User: Which surface does this minibinder cover on its target, a calcineurin-like phosphoesterase domain-containing protein from Bacillota?

Target: MIYFTSDLHLGYQKVIKNRNRSFDSVEEMNETLIANYNSRITPKDTVYLLGDLTQKLEPKEANSLLARLNGKKTLLIGNHDKYKKYDAKIFKEMCDYKYLTDKEVPIALMHYPILAWNRYQHGSMMLHGHIHSTGEYNEANREKGIRRYDVGIDANHFFPVSLDEILEFFGIN

Starting binder: MKRYGIEYEYKKKGGEFIITAYDEDDNKKLIMIVFNDLPEEKVLDIYNEITKQPTFDEVVEVGDELIPKYLNQ

This is the structural model for those sequences.
Amino acid sequence: MIYFTSDLHLGYQKVIKNRNRSFDSVEEMNETLIANYNSRITPKDTVYLLGDLTQKLEPKEANSLLARLNGKKTLLIGNHDKYKKYDAKIFKEMCDYKYLTDKEVPIALMHYPILAWNRYQHGSMMLHGHIHSTGEYNEANREKGIRRYDVGIDANHFFPVSLDEILEFFGIN
Amino acid sequence: MKRYGIEYEYKKKGGEFIITAYDEDDNKKLIMIVFNDLPEEKVLDIYNEITKQPTFDEVVEVGDELIPKYLNQ
Repeated sequence: MIYFTSDLHLGYQKVIKNRNRSFDSVEEMNETLIANYNSRITPKDTVYLLGDLTQKLEPKEANSLLARLNGKKTLLIGNHDKYKKYDAKIFKEMCDYKYLTDKEVPIALMHYPILAWNRYQHGSMMLHGHIHSTGEYNEANREKGIRRYDVGIDANHFFPVSLDEILEFFGIN
Repeated sequence: MKRYGIEYEYKKKGGEFIITAYDEDDNKKLIMIVFNDLPEEKVLDIYNEITKQPTFDEVVEVGDELIPKYLNQ
């Protein structure tokens, strides 16, 4: 199975208030987000992490939390990722941009939203994070015929989203 | 350039045109990449229109309207 998520901001207390996340503490948030992730993602699954995984953590703490995330993980680097301090063994790959061509449609991946991505006019999808949108952003794009989707946990009920769920969202068979 | 608290950058790199818009107040960024699908004149028309918008959401909305319009010409 193939999954996407982003903008966990593990360790960052201020994200709770700033994004109205319903947690009483950063420790509760970390445990809940990791539990939600691992409830869907097994060690055999492929995962694209579209950035901002941790924020304001010492490298040892950040790596301890990141090592708990299941799956074969590719990081699309976000603006808050101290990726040079992340343990490279946790990730299959780290990059700024990735374009997948072996799926039902081509998929452009980046932490940031892109307006005109690879093969935009040929029905490719654009998956991103960063903006901490709610469900209205993804629905508005779909209503406009724009295959752009925010995979951030704030837009996805604090869970990762599968490729199959995103394809169903856009009505791609 | 900066307008209404949104910082814009325009770059020509190889055969691509890259526009970034960064709203510092909301910490939101978007990127527009054109892979030689449009002549520079049209890319600059889009750039000029999005830089007139007072909010990040309107920048996105105008970009989403203009890009497919120009690609379909």

Reply: It covers mostly loops, centred on target residues Tyr112 to Tyr120. The binder's fourth strand pairs with the target backbone there, while its second helix reaches target Tyr120, Ile146 and Arg148. All structures and shifts in binding here are computed, with none measured. The binder has 73 residues, and every higher number belongs to the target.

User: Binder Leu30 touches Pro113 and Leu115. Ile31 pairs with their backbone and touches Met110 and Tyr112, while Ile67 in the helix meets Leu115, Ala116 and Tyr120. Predict the consequence of L30P, I31N and I67T for target engagement.

Reply: Probably weaker engagement, so the starting binder remains the baseline. No reliable placement emerges. Proline may disrupt the strand, and the other changes put polar groups at nonpolar contacts.

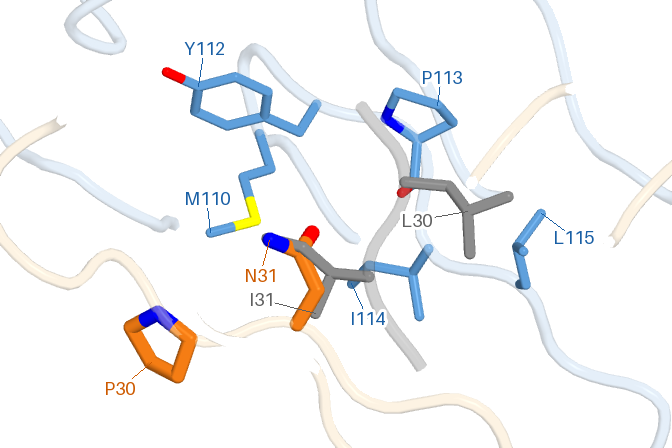
I31N and L30P near target Met110, Pro113 and Leu115, with old side chains gray, new ones orange and target residues blue. Each close-up shows one of several predicted models, with close polar atoms joined by dashes; the text goes by what most predictions agree on, which may be fewer bonds.

User: In the binder's helix, Asp64 forms a salt bridge with Arg148 and touches Ile146, and Leu71 rests on Tyr120. With D64W and L71Q, plus I31W at the strand pairing, does the binder become less sticky?

Reply: Yes, it is predicted to be less sticky, and its position is uncertain. Losing the charge pair and adding two bulky rings may both contribute.

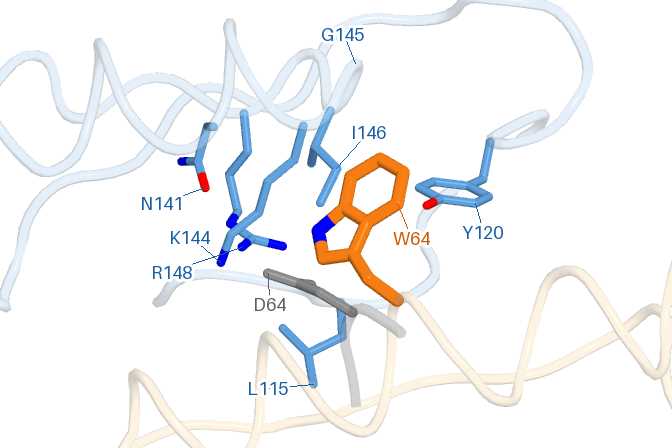
D64W overlaid on the earlier pose, near target Ile146 and Arg148.

User: Binder Lys29 touches Tyr112 and His130, with a backbone hydrogen bond to the latter. Glu41 in the first helix has no lasting contact, and Pro68 meets Tyr120. Do K29V, E41S and P68M improve or worsen binding?

Reply: They improve predicted binding, and all three enter the baseline. Val29 lies against His130, Met68 reaches Ile146, and Ser41 makes no stable contact. Replacing proline may steady the helix while supplying a flexible nonpolar chain, though no change is tested alone.

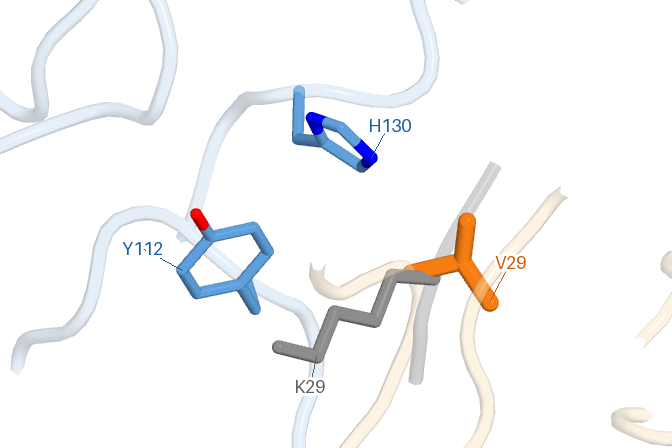
K29V beside target Tyr112 and His130.

User: In this baseline, binder Asp26 hydrogen-bonds to Asn79 and His80 and touches His130. Asp64 pairs with Lys144 and Arg148, and Ile67 keeps its contacts. What do D26T, D64F and I67W mean for engagement?

Reply: Probably much weaker engagement, with no dependable bound arrangement. Both acidic groups lose their place beside polar partners, and tryptophan may crowd the target loop.

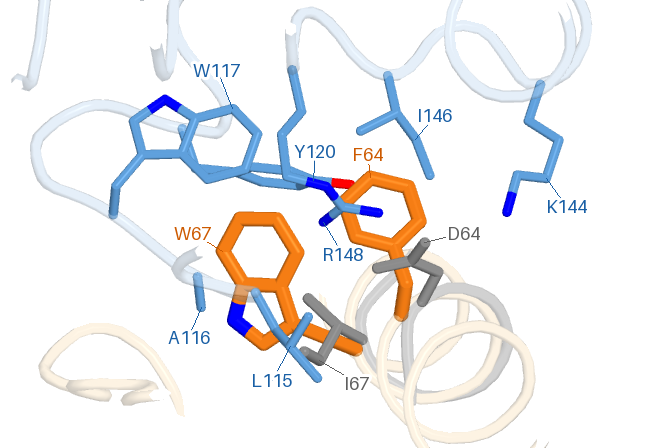
D64F and I67W overlaid on the earlier pose, near target Tyr120, Lys144 and Arg148.

User: Binder Ile33 pairs backbones with Ala116, Glu61 grazes Lys144, and Met68 touches Ile146. With I33Q, E61K and M68S, is the binder less sticky?

Reply: Yes, far less sticky in the prediction, which leaves its contacts unresolved. Glutamine may support the strand less well, lysine may repel Lys144, and serine may fall short of Ile146.

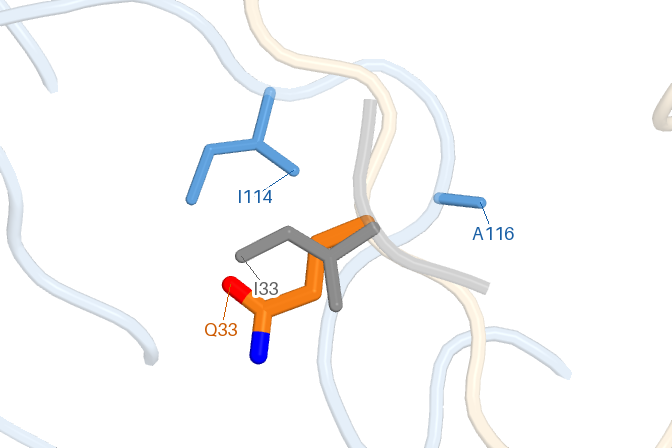
I33Q beside target Ile114 and Ala116.

User: Binder Lys28 touches Tyr112 and has a backbone hydrogen bond to His130. Ile31 rests on Met110, and Phe35, in a loop, meets Trp117 and Asn118. Do K28S, I31F and F35P improve or worsen binding?

Reply: They greatly worsen predicted binding, and no clear docking remains. A ring at 31 may crowd the strand pairing, while the other changes remove packing surface.

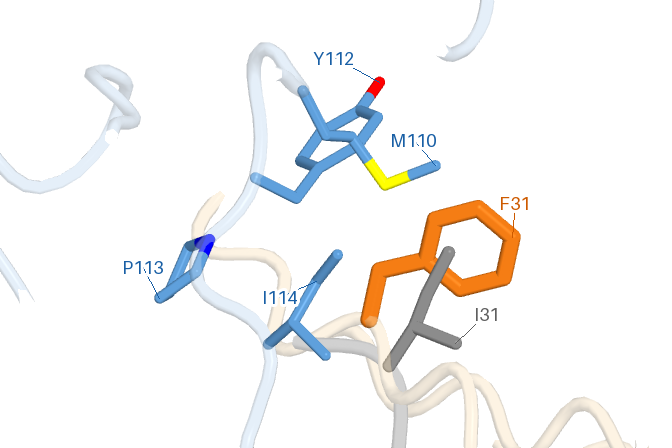
I31F near target Met110, Tyr112 and Pro113.

User: Binder Ile31 sits against Met110, and Ile67 against Leu115, Ala116 and Tyr120. Predict the consequence of I31L and I67L.

Reply: Probably much weaker engagement, without a trustworthy placement. Leucine matches isoleucine in size and greasiness but branches farther from the backbone, so shape seems to matter at one or both sites.

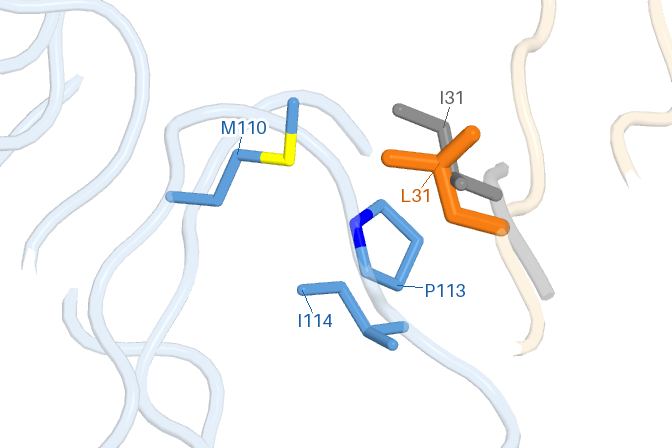
I31L near target Met110, Pro113 and Ile114.

User: Binder Asn36, in a loop, has no persistent contact, while Ile31 pairs with Pro113 and Leu115. With I31M and N36D, does the binder lose stickiness?

Reply: Yes, it is expected to lose a great deal, and the new contacts cannot be assigned. Methionine lacks the branching near the backbone that favors strands, although the added charge at 36 could also matter.

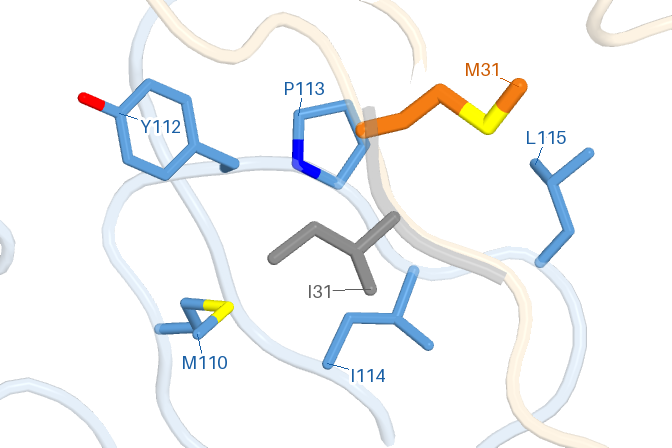
I31M overlaid on the earlier pose, near target Met110, Pro113 and Leu115.

User: Binder Ile33 bonds to the backbone of Ala116, and Met68 leans on Ile146. Can you tell me whether I33L and M68W improve or worsen binding?

Reply: They worsen computed binding sharply, leaving the binder's position in doubt. Leucine may weaken the strand, and a rigid indole may not fit where methionine can bend.

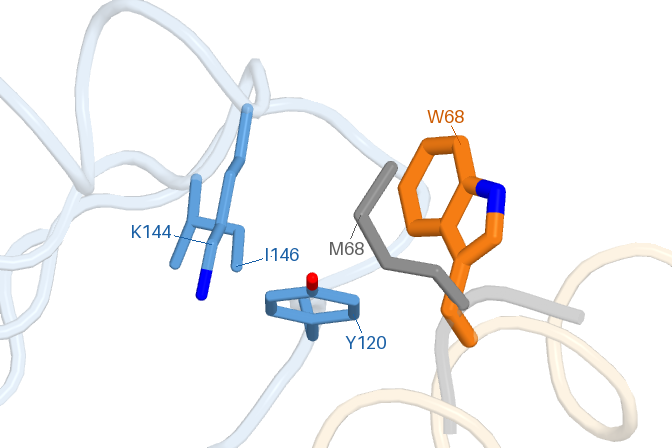
M68W near target Tyr120, Lys144 and Ile146.

User: Binder Phe35 touches Trp117 and Asn118, while in the second helix Phe56 touches Ile131 and Met68 touches Ile146. How would F35I, F56N and M68L affect engagement?

Reply: Probably far weaker engagement, with no convincing complex. Removing two aromatic contacts is a plausible cause, so this design says little about leucine at 68 by itself.

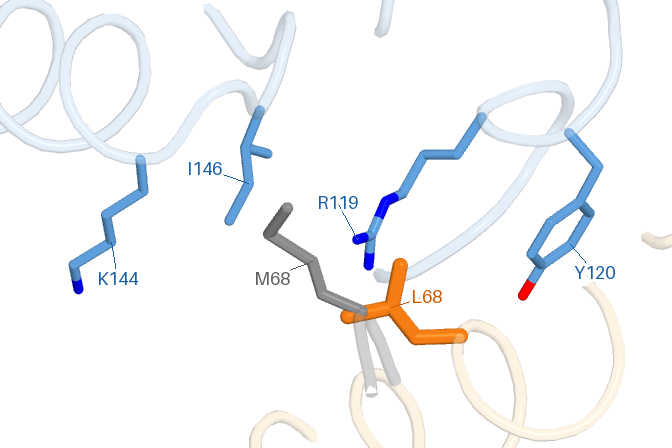
M68L near target Tyr120 and Ile146.

User: Binder Phe35, Ile67 and Met68 lie against Trp117, Tyr120 and Ile146 respectively. With F35W, I67F and M68I, is the binder less sticky?

Reply: Yes, it is modelled as much less sticky, with no settled orientation. All three remain hydrophobic, which suggests that greasiness is not enough without a matching shape.

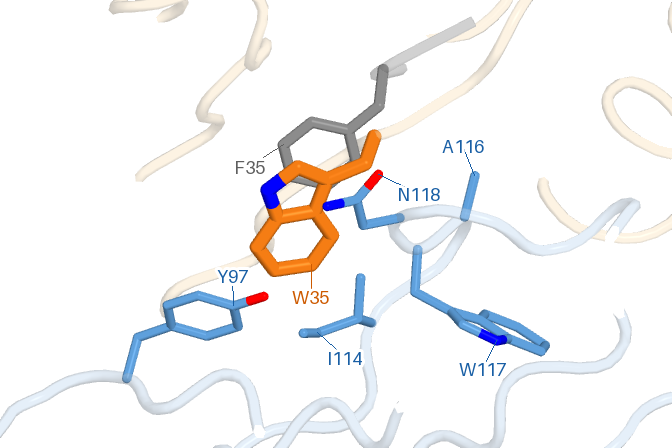
F35W beside target Trp117 and Asn118.

User: Binder Lys28 contacts Tyr112 and His130, and Ile67 covers Leu115, Ala116 and Tyr120. Do K28R and I67Q improve or worsen binding?

Reply: They worsen predicted binding greatly, and the interface is undefined. Arginine keeps the charge, so a polar amide on the nonpolar patch is the likelier cause, though the two are not separated.

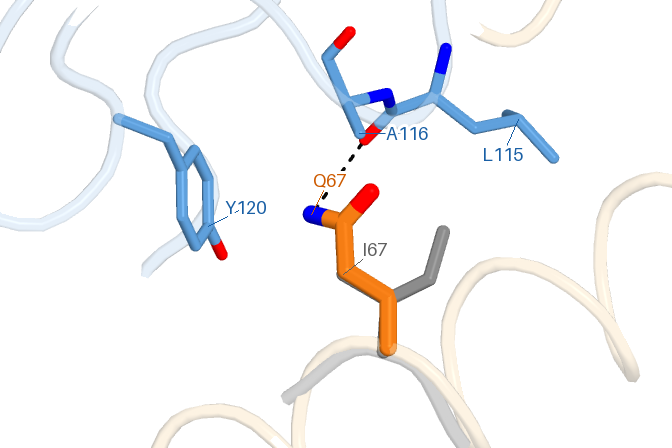
I67Q near target Leu115, Ala116 and Tyr120.

User: Binder Asp64 bridges Lys144 and Arg148, and both it and Met68 touch Ile146. Predict the consequence of D64E and M68K.

Reply: Probably much weaker engagement, with no reliable contacts to inspect. Glutamate's extra length may misplace the charge, and lysine brings a positive group toward an already positive patch.

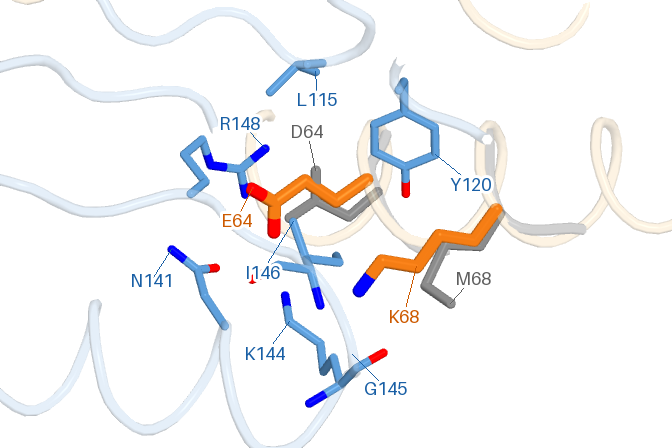
D64E and M68K overlaid on the earlier pose, near target Lys144, Ile146 and Arg148.

User: Binder Lys28 lies along Tyr112, Ile33 pairs with Ala116, and Gly63 in the helix just brushes Leu115. With K28V, I33T and G63I, does stickiness drop?

Reply: Yes, predicted stickiness drops steeply, and the binder cannot be placed with assurance. Isoleucine may need room that glycine does not, while valine shortens the reach at 28 and threonine makes 33 more polar.

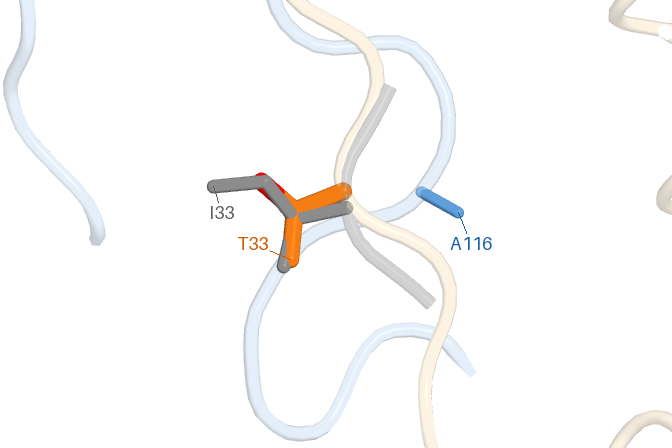
I33T overlaid on the earlier pose, beside target Ala116.

User: Binder Phe35 meets Trp117 and Asn118, Asp64 pairs with Lys144 and Arg148, and Met68 meets Ile146. Do F35Q, D64K and M68V improve or worsen binding?

Reply: They are expected to worsen it severely, and no clear binding mode appears. Reversing the charge at 64 likely turns attraction into repulsion, and the other changes reduce nonpolar surface.

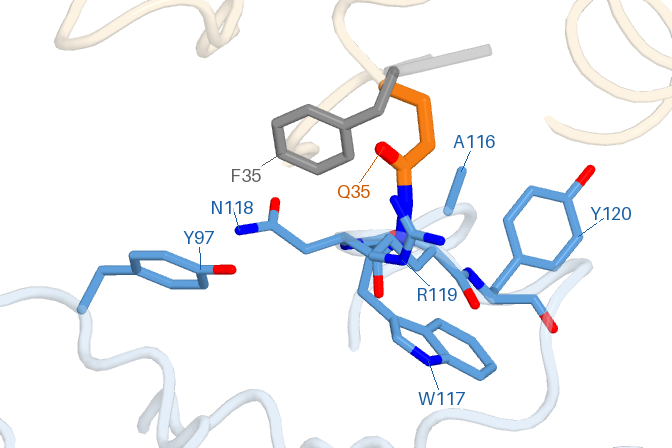
F35Q near target Trp117 and Asn118.

User: Binder Ile31 rests on Met110, and Phe35 on Trp117 and Asn118. What do I31F and F35P do to engagement when Lys28 is kept?

Reply: They probably weaken it greatly, again leaving the placement uncertain. The earlier loss with this pair therefore does not require K28S. Crowding at 31 or a loop stiffened and stripped of its ring could be responsible.

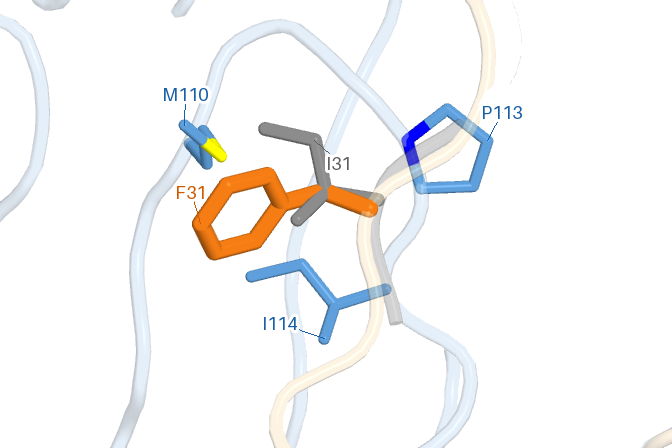
I31F near target Met110, Pro113 and Ile114.

User: Binder Val34 in the strand only skims Ala116, and Glu58 in the second helix has no lasting contact. With V34N and E58D, does the binder become less sticky?

Reply: No, it is predicted to become far stickier, and both changes join the baseline. Neither new residue holds a steady target contact, but the binder shifts. Ile31 gives up Met110 and its backbone bond to Pro113, and Leu30 takes over that role while losing its packing against Leu115. Val29 now meets Pro113 and Leu115, and Asp26 gains a backbone hydrogen bond to His130.

The strand seems to slide by about one residue. Asparagine favors strands less than valine and might permit this, but the contacts do not reveal which change is responsible.

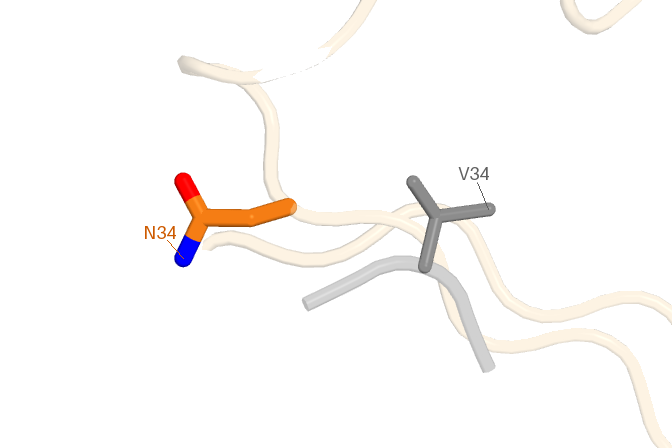
V34N, with the old binder overlaid on the new pose and no target residue near enough to draw.

User: Binder Leu30 now touches Met110 and Tyr112 and pairs backbones with Pro113 and Leu115. Ile67 still meets Leu115, Ala116 and Tyr120. Do L30W and I67T improve or worsen binding?

Reply: They worsen predicted binding greatly, with no credible docking, so the baseline stands. Tryptophan may overfill the site by Met110, and threonine offers less nonpolar surface to the loop.

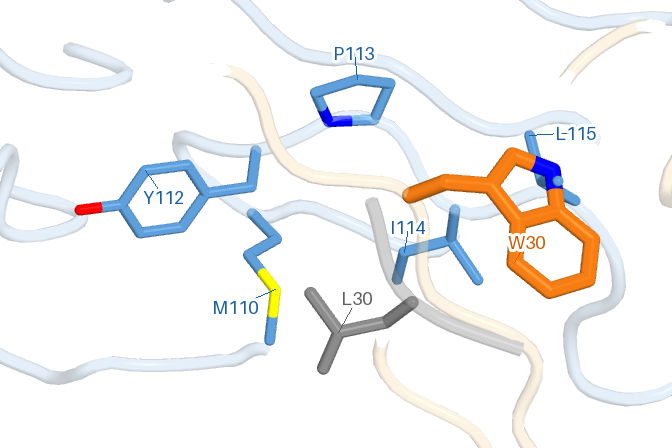
L30W overlaid on the earlier pose, near target Met110, Tyr112 and Pro113.

User: Which design is best overall?

Reply: The one carrying K29V, V34N, E41S, E58D and P68M. It is predicted to bind far better than the start, with a confidently modelled interface.

Final binder: MKRYGIEYEYKKKGGEFIITAYDEDDNKVLIMINFNDLPESKVLDIYNEITKQPTFDDVVEVGDELIMKYLNQ

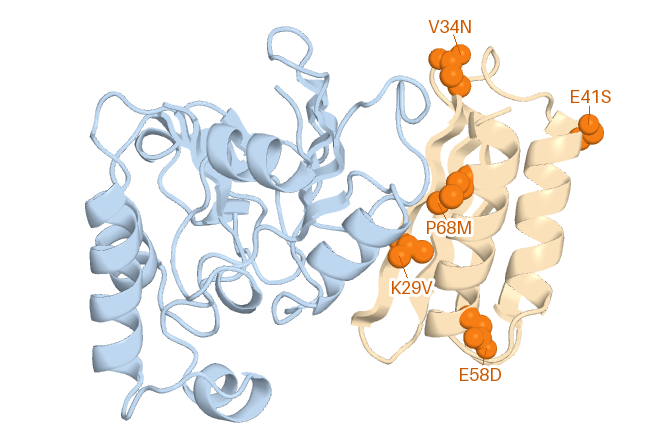
The final complex, with the target pale blue, the binder pale orange and side chains that differ from the start as orange spheres.

User: What does this target want from a binder?

Reply: The predictions favor a strand that pairs with the backbone of target Pro113, Leu115 and Ala116, here through binder Leu30 and Met32. Moderately sized nonpolar side chains at 29 to 33 cover target Met110 and Tyr112 to Ala116. On the flanks, binder Lys28 lies against Tyr112, and Asp26 and Asp37 hydrogen-bond to Asn79 and Gln121 respectively.

In the binder's helix, they favor a short acid at 64 for Lys144 and Arg148, isoleucine at 67 for Leu115, Ala116 and Tyr120, flexible methionine at 68 for Ile146, and leucine at 71 for Tyr120.

They disfavor designs that put large rings or polar groups at these nonpolar contacts, proline in the strand, or anything tried in place of Asp64. Even conservative swaps fare poorly in combination, though every design carries several changes, so each single preference remains an inference.